A tryptophan, flanked by histidines, marks the binding site on this target, the Rieske (2Fe-2S) protein of a Halobacteriales archaeon. All structures and binding outcomes here are computational estimates, and none has been measured.

Target: MTQVLICHVDELPVGERKIVELEGKSIGVFNIEGKYYAASNTCPHRGGPVCTGRVGNELLADFVGVGLRVKEHFGPNLVLACPWHGWEFNMETGVHLGDPQISLPVYTVTVQDKEIFIEI

Starting binder: QYLFEGLSRDEARELFKRLFADFIEKFGLSEKDVDEAFDQYIFPYSAMKFPKQFMYRLAKNQLRNLVRRLRQ

Co-folded model of the target and the binder:
């Protein structure tokens, strides 16, 4: 495993992301509520820039009654939704929420001396 | 099991519009734009055996994408 320097922690405040090019890979690095995440910015569907997409808690829809009433709520898992076709991936694991055989590469993020690194 | 199982395209479109009626109204989306987004970006995935939950979220994400496109 190789650690690659991304930036100083002050350059990636809470709620921000950076898209970087490293070793021929496009990678998104996120600060979400003080925790760092990194994932491939190449959607496995058709190559869309998945890390430019929405990040939020997983939307859960309870279909009540005879199938036309829906109660929405949010689960604890963070998801990343590709802006091209709306495919969603678990932010922690990269696993596609519709088909567990599909995944997006994710990378370990470490912080040392206020500098952010990813392990490739 | 599947959100649009057993429905024709027209039936699935009507179900979709009922499920997301509040969203469509909130953002003032035209029937033409909604129908086109459904036909082009949502219904084609109905055959991919995605769980109902995932298809619901995919459909909502595509409406969000429509809103984003109209803002440009």
């Amino acid at each position: 495993m190789t650690q690659v320097l991304i930036c100083h922690v002050d350059e990636l405040p809470v709620g921000e992301r950076k898209i970087v090019e490293l070793e021929g890979k496009s990678i998104g690095v996120f600060n979400i509520e003080g925790k760092y995440y990194a994932a491939s910015n190449t959607c496995p569907h058709r190559g869309g820039p998945v890390c430019t997409g929405r990040v939020g808690n997983e939307l859960l829809a309870d279909f009540v009654g005879v199938g036309l009433r829906v109660k929405e709520h949010f689960g604890p898992n963070l998801v990343l939704a590709c802006p091209w076709h709306g495919w969603e991936f678990n932010m922690e694991t990269g696993v596609h929420l519709g088909d567990p055989q599909i995944s997006l590469p994710v990378y370990t993020v470490t912080v040392q001396d206020k500098e952010i690194f990813i392990e490739i | 099991q599947y959100l649009f199982e057993g429905l024709s395209r027209d039936e699935a479109r009507e179900l979709f519009k009922r499920l997301f009626a509040d969203f469509i109204e909130k953002f003032g989306l035209s029937e033409k734009d909604v129908d086109e987004a459904f036909d082009q970006y949502i219904f084609p995935y109905s055959a991919m055996k995605f769980p109902k939950q995932f298809m619901y979220r995919l459909a909502k994400n595509q409406l969000r994408n429509l809103v984003r496109r109209l803002r440009q």

The binder meets the target mainly through its third helix, helped by its second helix and the loop between them. Each mutant is made from, and compared with, the incumbent, the best design so far.

## F54D/Y56F/R57E

F54D/Y56F/R57E: keep or toss? Toss; predicted binding worsens sharply, and the mutant cannot be placed reliably. In the incumbent, binder F54 rests against target W87, H96, L97 and G98, binder Y56 hydrogen-bonds to target E72, and binder R57 forms salt bridges with target E58 and E88. Adding acids near these glutamates may be costly, but no replacement is isolated.

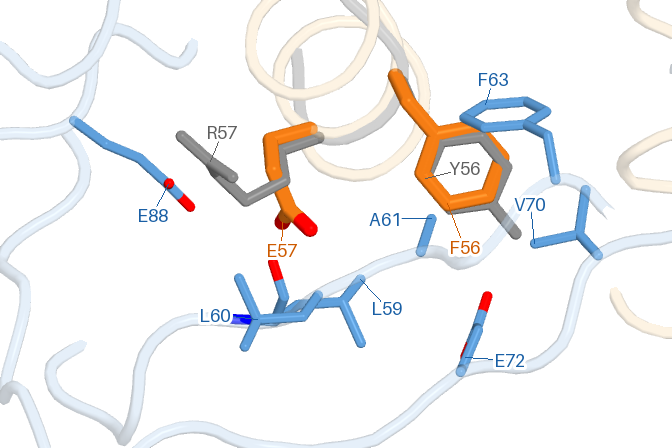
Y56F and R57E, laid onto the earlier design's pose, with old side chains gray, new ones orange and target residues, including F63, E72 and E88, blue. Here and below, any dashes link polar atoms that lie close in one sampled model; the discussion ignores those that don't recur across predictions.

## Y56H/N61F/R68E

Where does Y56H/N61F/R68E land relative to the incumbent? Below it in predicted binding. Binder H56 keeps target A61 and the E72 hydrogen bond but loses L59, F63 and V70. Binder F61 lies against target P83, H85 and G86, giving up the asparagine's hydrogen bonds to G86 and E88. The binder's position 68, already peripheral, drifts out of contact.

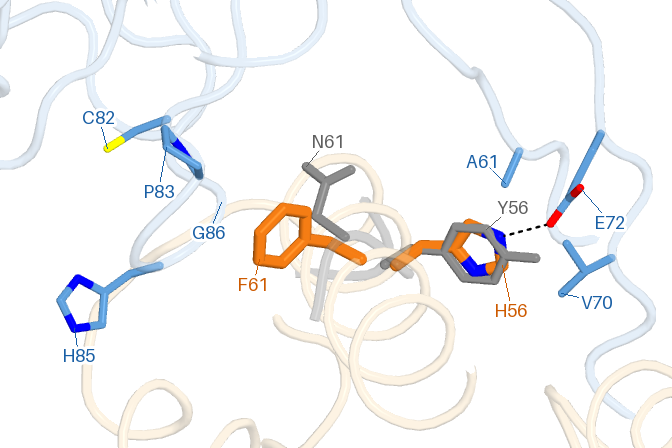
Y56H and N61F near target A61, E72, P83, H85 and G86.

## F54Y

Will F54Y let the binder engage the target more strongly? No, less strongly, the prediction says. The tyrosine hydrogen-bonds to target H96 and the E88 backbone but leaves W87, while binder Y56 slips off target L59. The new bonds apparently do not repay burying a hydroxyl and disturbing the fit.

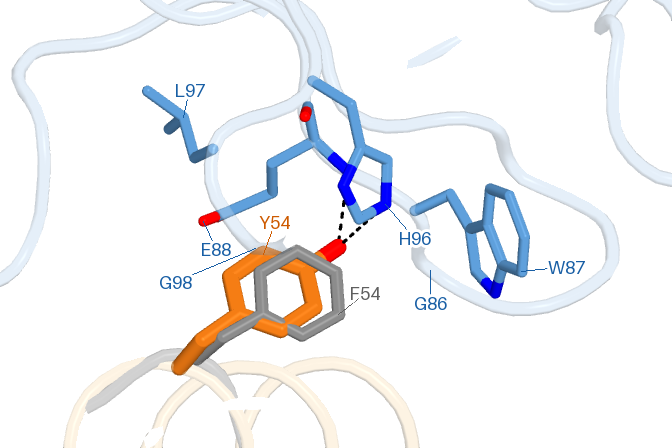
F54Y among target W87, E88, H96, L97 and G98.

## Y56I

Y56I: keep or toss? Toss; computed binding falls steeply, with no dependable pose. The binder's tyrosine spans target L59, A61, F63 and V70 and hydrogen-bonds to E72. Short, branched isoleucine cannot make that bond and probably cannot cover the patch.

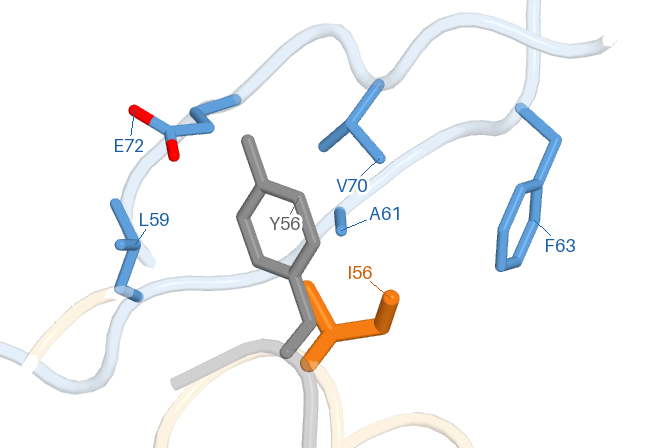
Y56I beside target L59, A61, F63, V70 and E72.

## P51L/Y56R/Q62S

Where does P51L/Y56R/Q62S land? Far below the incumbent, by prediction, and its placement is uncertain. The binder gives up a proline against target G98, the tyrosine ring at 56, and a glutamine bonded to the target's H85 backbone. Losing the ring may be enough, given Y56I.

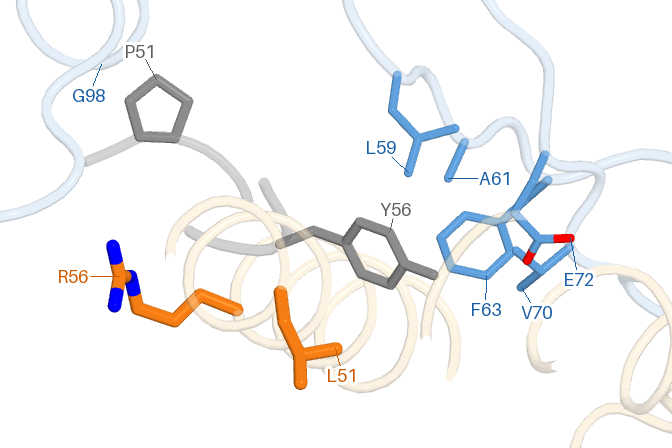
Y56R and P51L with target F63, V70, E72 and G98.

## L19Y/Q62M/R64M

Will L19Y/Q62M/R64M strengthen engagement? Yes, predicted binding is stronger, and this mutant becomes the incumbent. Binder L19 only grazes the target, whereas Y19 reaches F63, G67 and V70 and hydrogen-bonds to the G67 backbone. More of the first helix joins in: binder L15 meets target V66, R18 meets G67, and D22 forms a salt bridge with R69.

Binder M62 stays against target H85 without the old hydrogen bond. Binder M64 makes no lasting contact but removes a positive charge near target R54. Both the wider interface and the eased repulsion could contribute.

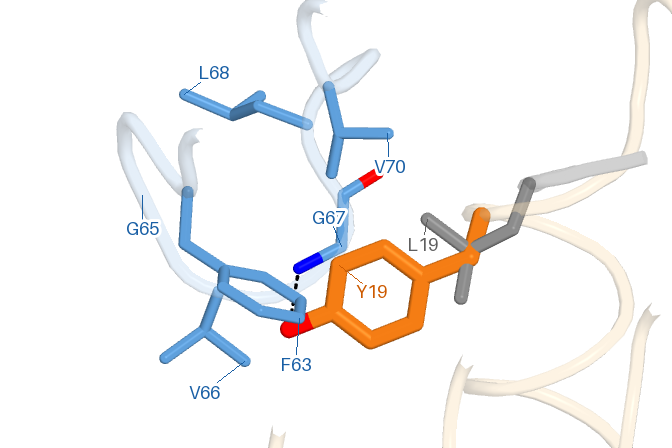
L19Y beside target F63, V66, G67 and V70.

## L15F/K60G/N65D

L15F/K60G/N65D: keep or toss? Toss; modelled binding is much weaker, and no clear pose emerges. In the incumbent, binder L15 touches target V66, K60 pairs with target E72, and N65 hydrogen-bonds to the target's P83 backbone. Glycine removes the salt bridge and may loosen the helix, though any of the replacements could matter.

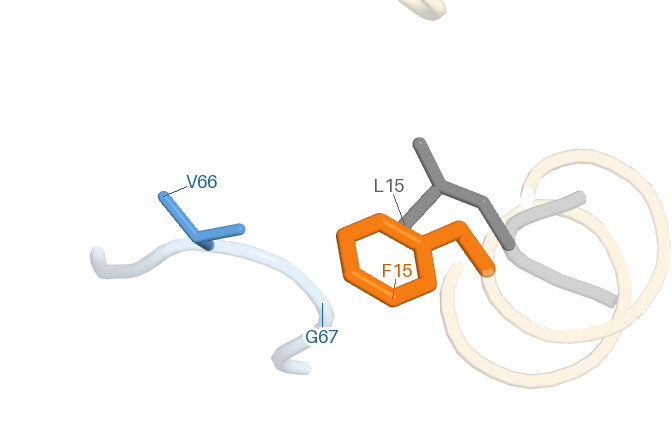
L15F next to target V66 and G67.

## L15T/R18H/R68Q

Where does L15T/R18H/R68Q land? Below the incumbent in the predictions. Binder T15 lets go of target V66, H18 shifts from target G67 to L68, and binder Y19 loses its hold on G67. Binder Q68 removes a like charge near target R54, but that seemingly cannot offset a looser first helix.

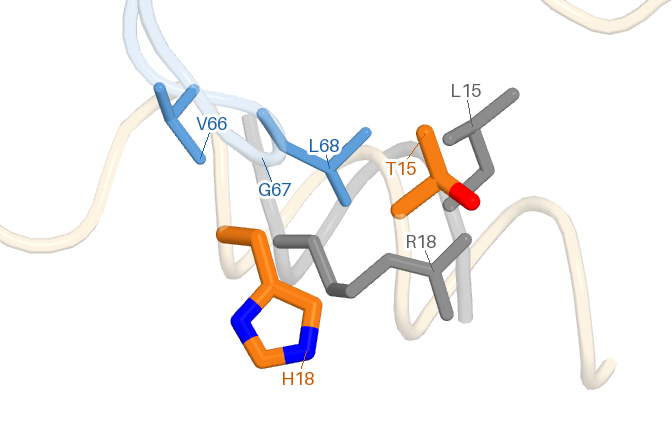
R18H and L15T by target V66, G67 and L68.

## K52Y

Will K52Y tighten the binder's hold? No, the predicted hold is far weaker. Tyrosine touches target F63 just as lysine does, and binder F54 even regains target W87. The contacts do not explain this drop.

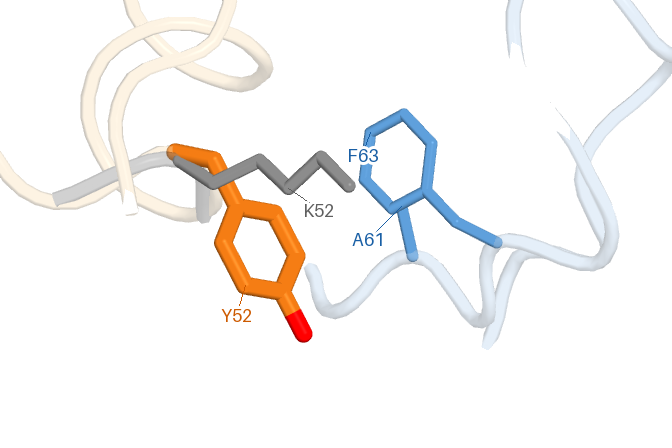
K52Y beside target A61 and F63.

## F54I

F54I: keep or toss? Toss; binding is predicted to worsen. The incumbent's phenylalanine touches target E88, H96, L97 and G98, while isoleucine reaches only L97 and G98. Being hydrophobic seems insufficient without the ring's reach.

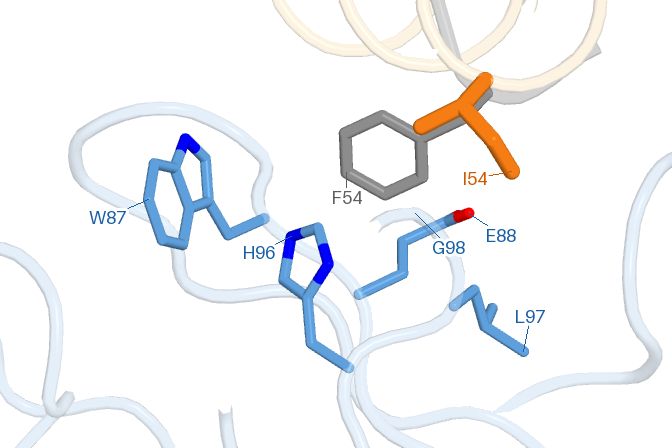
F54I with target E88, H96, L97 and G98.

## K52I/F54Y/R68E

Where does K52I/F54Y/R68E land? Far below the incumbent in computed binding. Binder I52 still touches target F63, Y54 again hydrogen-bonds to target E88 and H96, and E68 turns repulsion from target R54 into a salt bridge. These attractive contacts leave the loss unexplained, although F54Y also fares poorly alone.

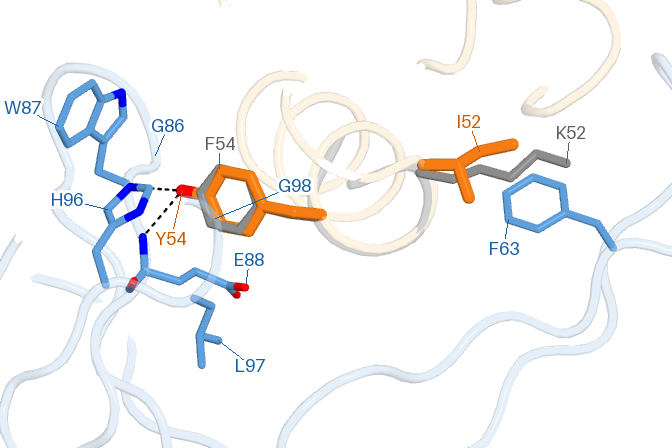
F54Y and K52I with target F63, E88 and H96.

## Y45H/F50N/F54E

Will Y45H/F50N/F54E make the binder engage more strongly? No, much less strongly, according to the model. Histidine at binder 45 keeps target H85 but loses target H45 and W87. Binder N50 abandons target W87, H96 and G98, and binder E54 brings a negative charge near target E88. Stripping the large aromatics from this surface is the likely cost.

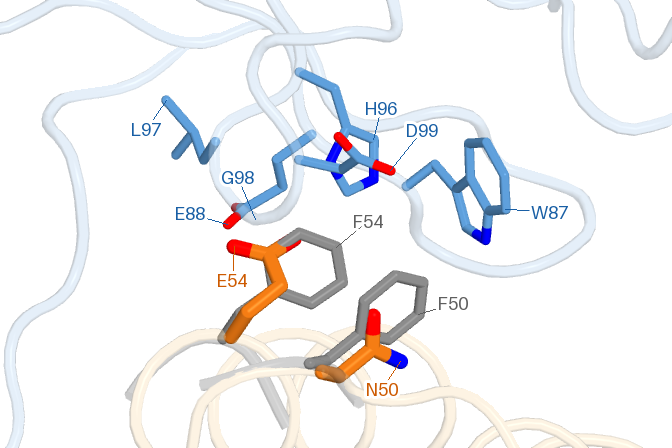
F54E and F50N near target W87, E88, H96 and G98.

## R18T

R18T: keep or toss? Toss; expected binding declines. Threonine still touches target G67, but binder L15 loses target V66, and binder Y19 loses both its contact and its hydrogen bond with G67. The long arginine may help seat its neighbors against this loop.

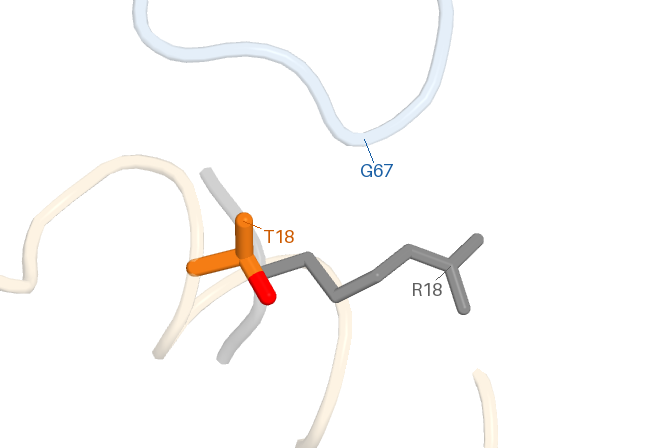
R18T beside target G67.

## R57I

Where does R57I land? Far above the incumbent in predicted binding, so it takes over. Isoleucine keeps contact with target L59 and E88 while giving up the arginine's salt bridges to E58 and E88 and its hydrogen bond to the L59 backbone. A compact nonpolar side chain probably fits better beside L59, and the salt bridges may barely have repaid the cost of pulling charges out of water.

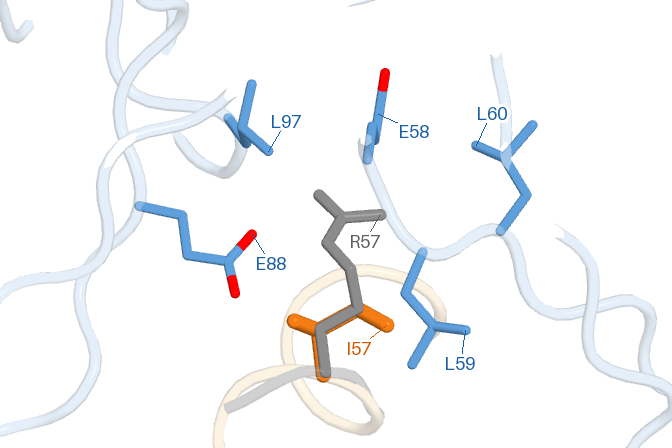
R57I among target E58, L59 and E88.

## Y45S/K52V/N61K

Will Y45S/K52V/N61K improve engagement? No, predicted binding is far weaker. Binder S45 hydrogen-bonds to target W87 but no longer covers target H45 and H85, while binder V52 still touches target F63. Binder K61 trades hydrogen bonds to target G86 and E88 for an E88 salt bridge and contact with L59. The first helix also loses target V66, so the cause cannot be singled out.

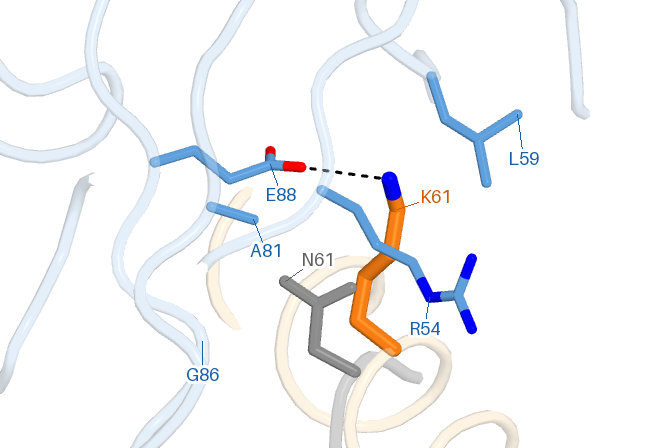
N61K with target L59, G86 and E88.

## L3M/R18F/Y56S

L3M/R18F/Y56S: keep or toss? Toss; computed binding drops heavily, leaving no trustworthy pose. In the incumbent, binder L3 touches target F63, and binder R18 hydrogen-bonds to the target's V66 backbone. Serine at binder 56 is probably too small to cover target A61, F63 and V70, though the other replacements may share the blame.

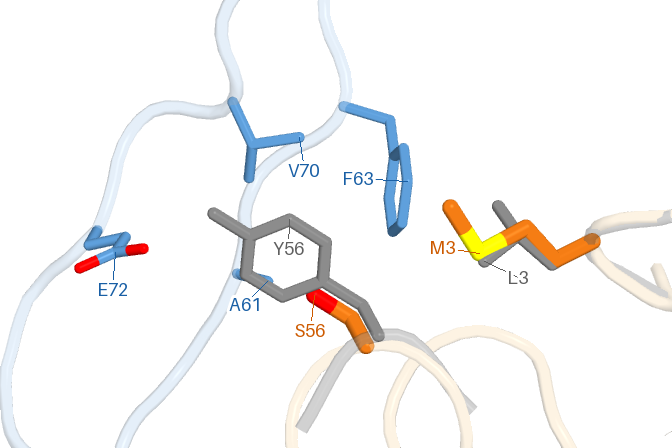
Y56S and L3M, laid onto the earlier design's pose, with target A61, F63, V70 and E72.

## What the target wants

The best design carries L19Y/R57I/Q62M/R64M and is predicted to bind far better than the start, with a confidently modelled interface.

Final binder: QYLFEGLSRDEARELFKRYFADFIEKFGLSEKDVDEAFDQYIFPYSAMKFPKQFMYILAKNMLMNLVRRLRQ

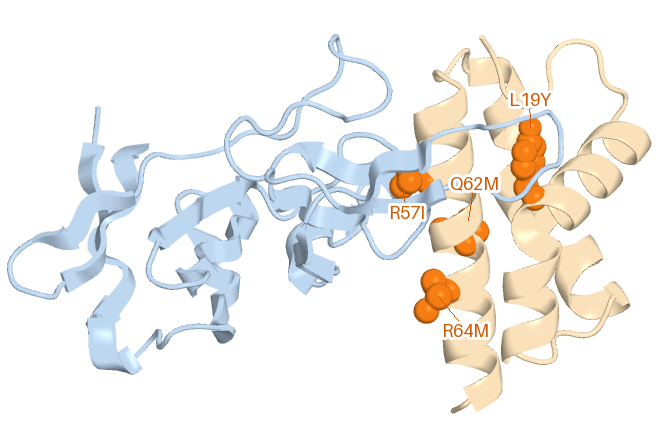
The whole final complex, target pale blue and binder pale orange, with side chains that differ from the start as orange spheres.

The predictions favor aromatic coverage of two patches. Binder Y56 spans target A61, F63 and V70 while bonding to E72, and binder F54 covers target H96, L97 and G98. Beside F54, the binder's Y45 and F50 surround target W87, though they are tested only in combinations. Between the patches, binder 57 does best as a nonpolar isoleucine against target L59.

Along the target loop from F63 to V70, the predictions favor binder R18 and, with less certain individual credit, Y19 and L15. The best design also retains binder K52 against target F63, and polar contacts from binder K60, N61 and N65 to target E72, G86 and P83, respectively.

The predictions argue against shrinking the aromatics, adding a hydroxyl at binder 54, putting tyrosine at binder 52 or shortening binder 18 to threonine. They also caution against trading a close nonpolar fit for an extra hydrogen bond or salt bridge.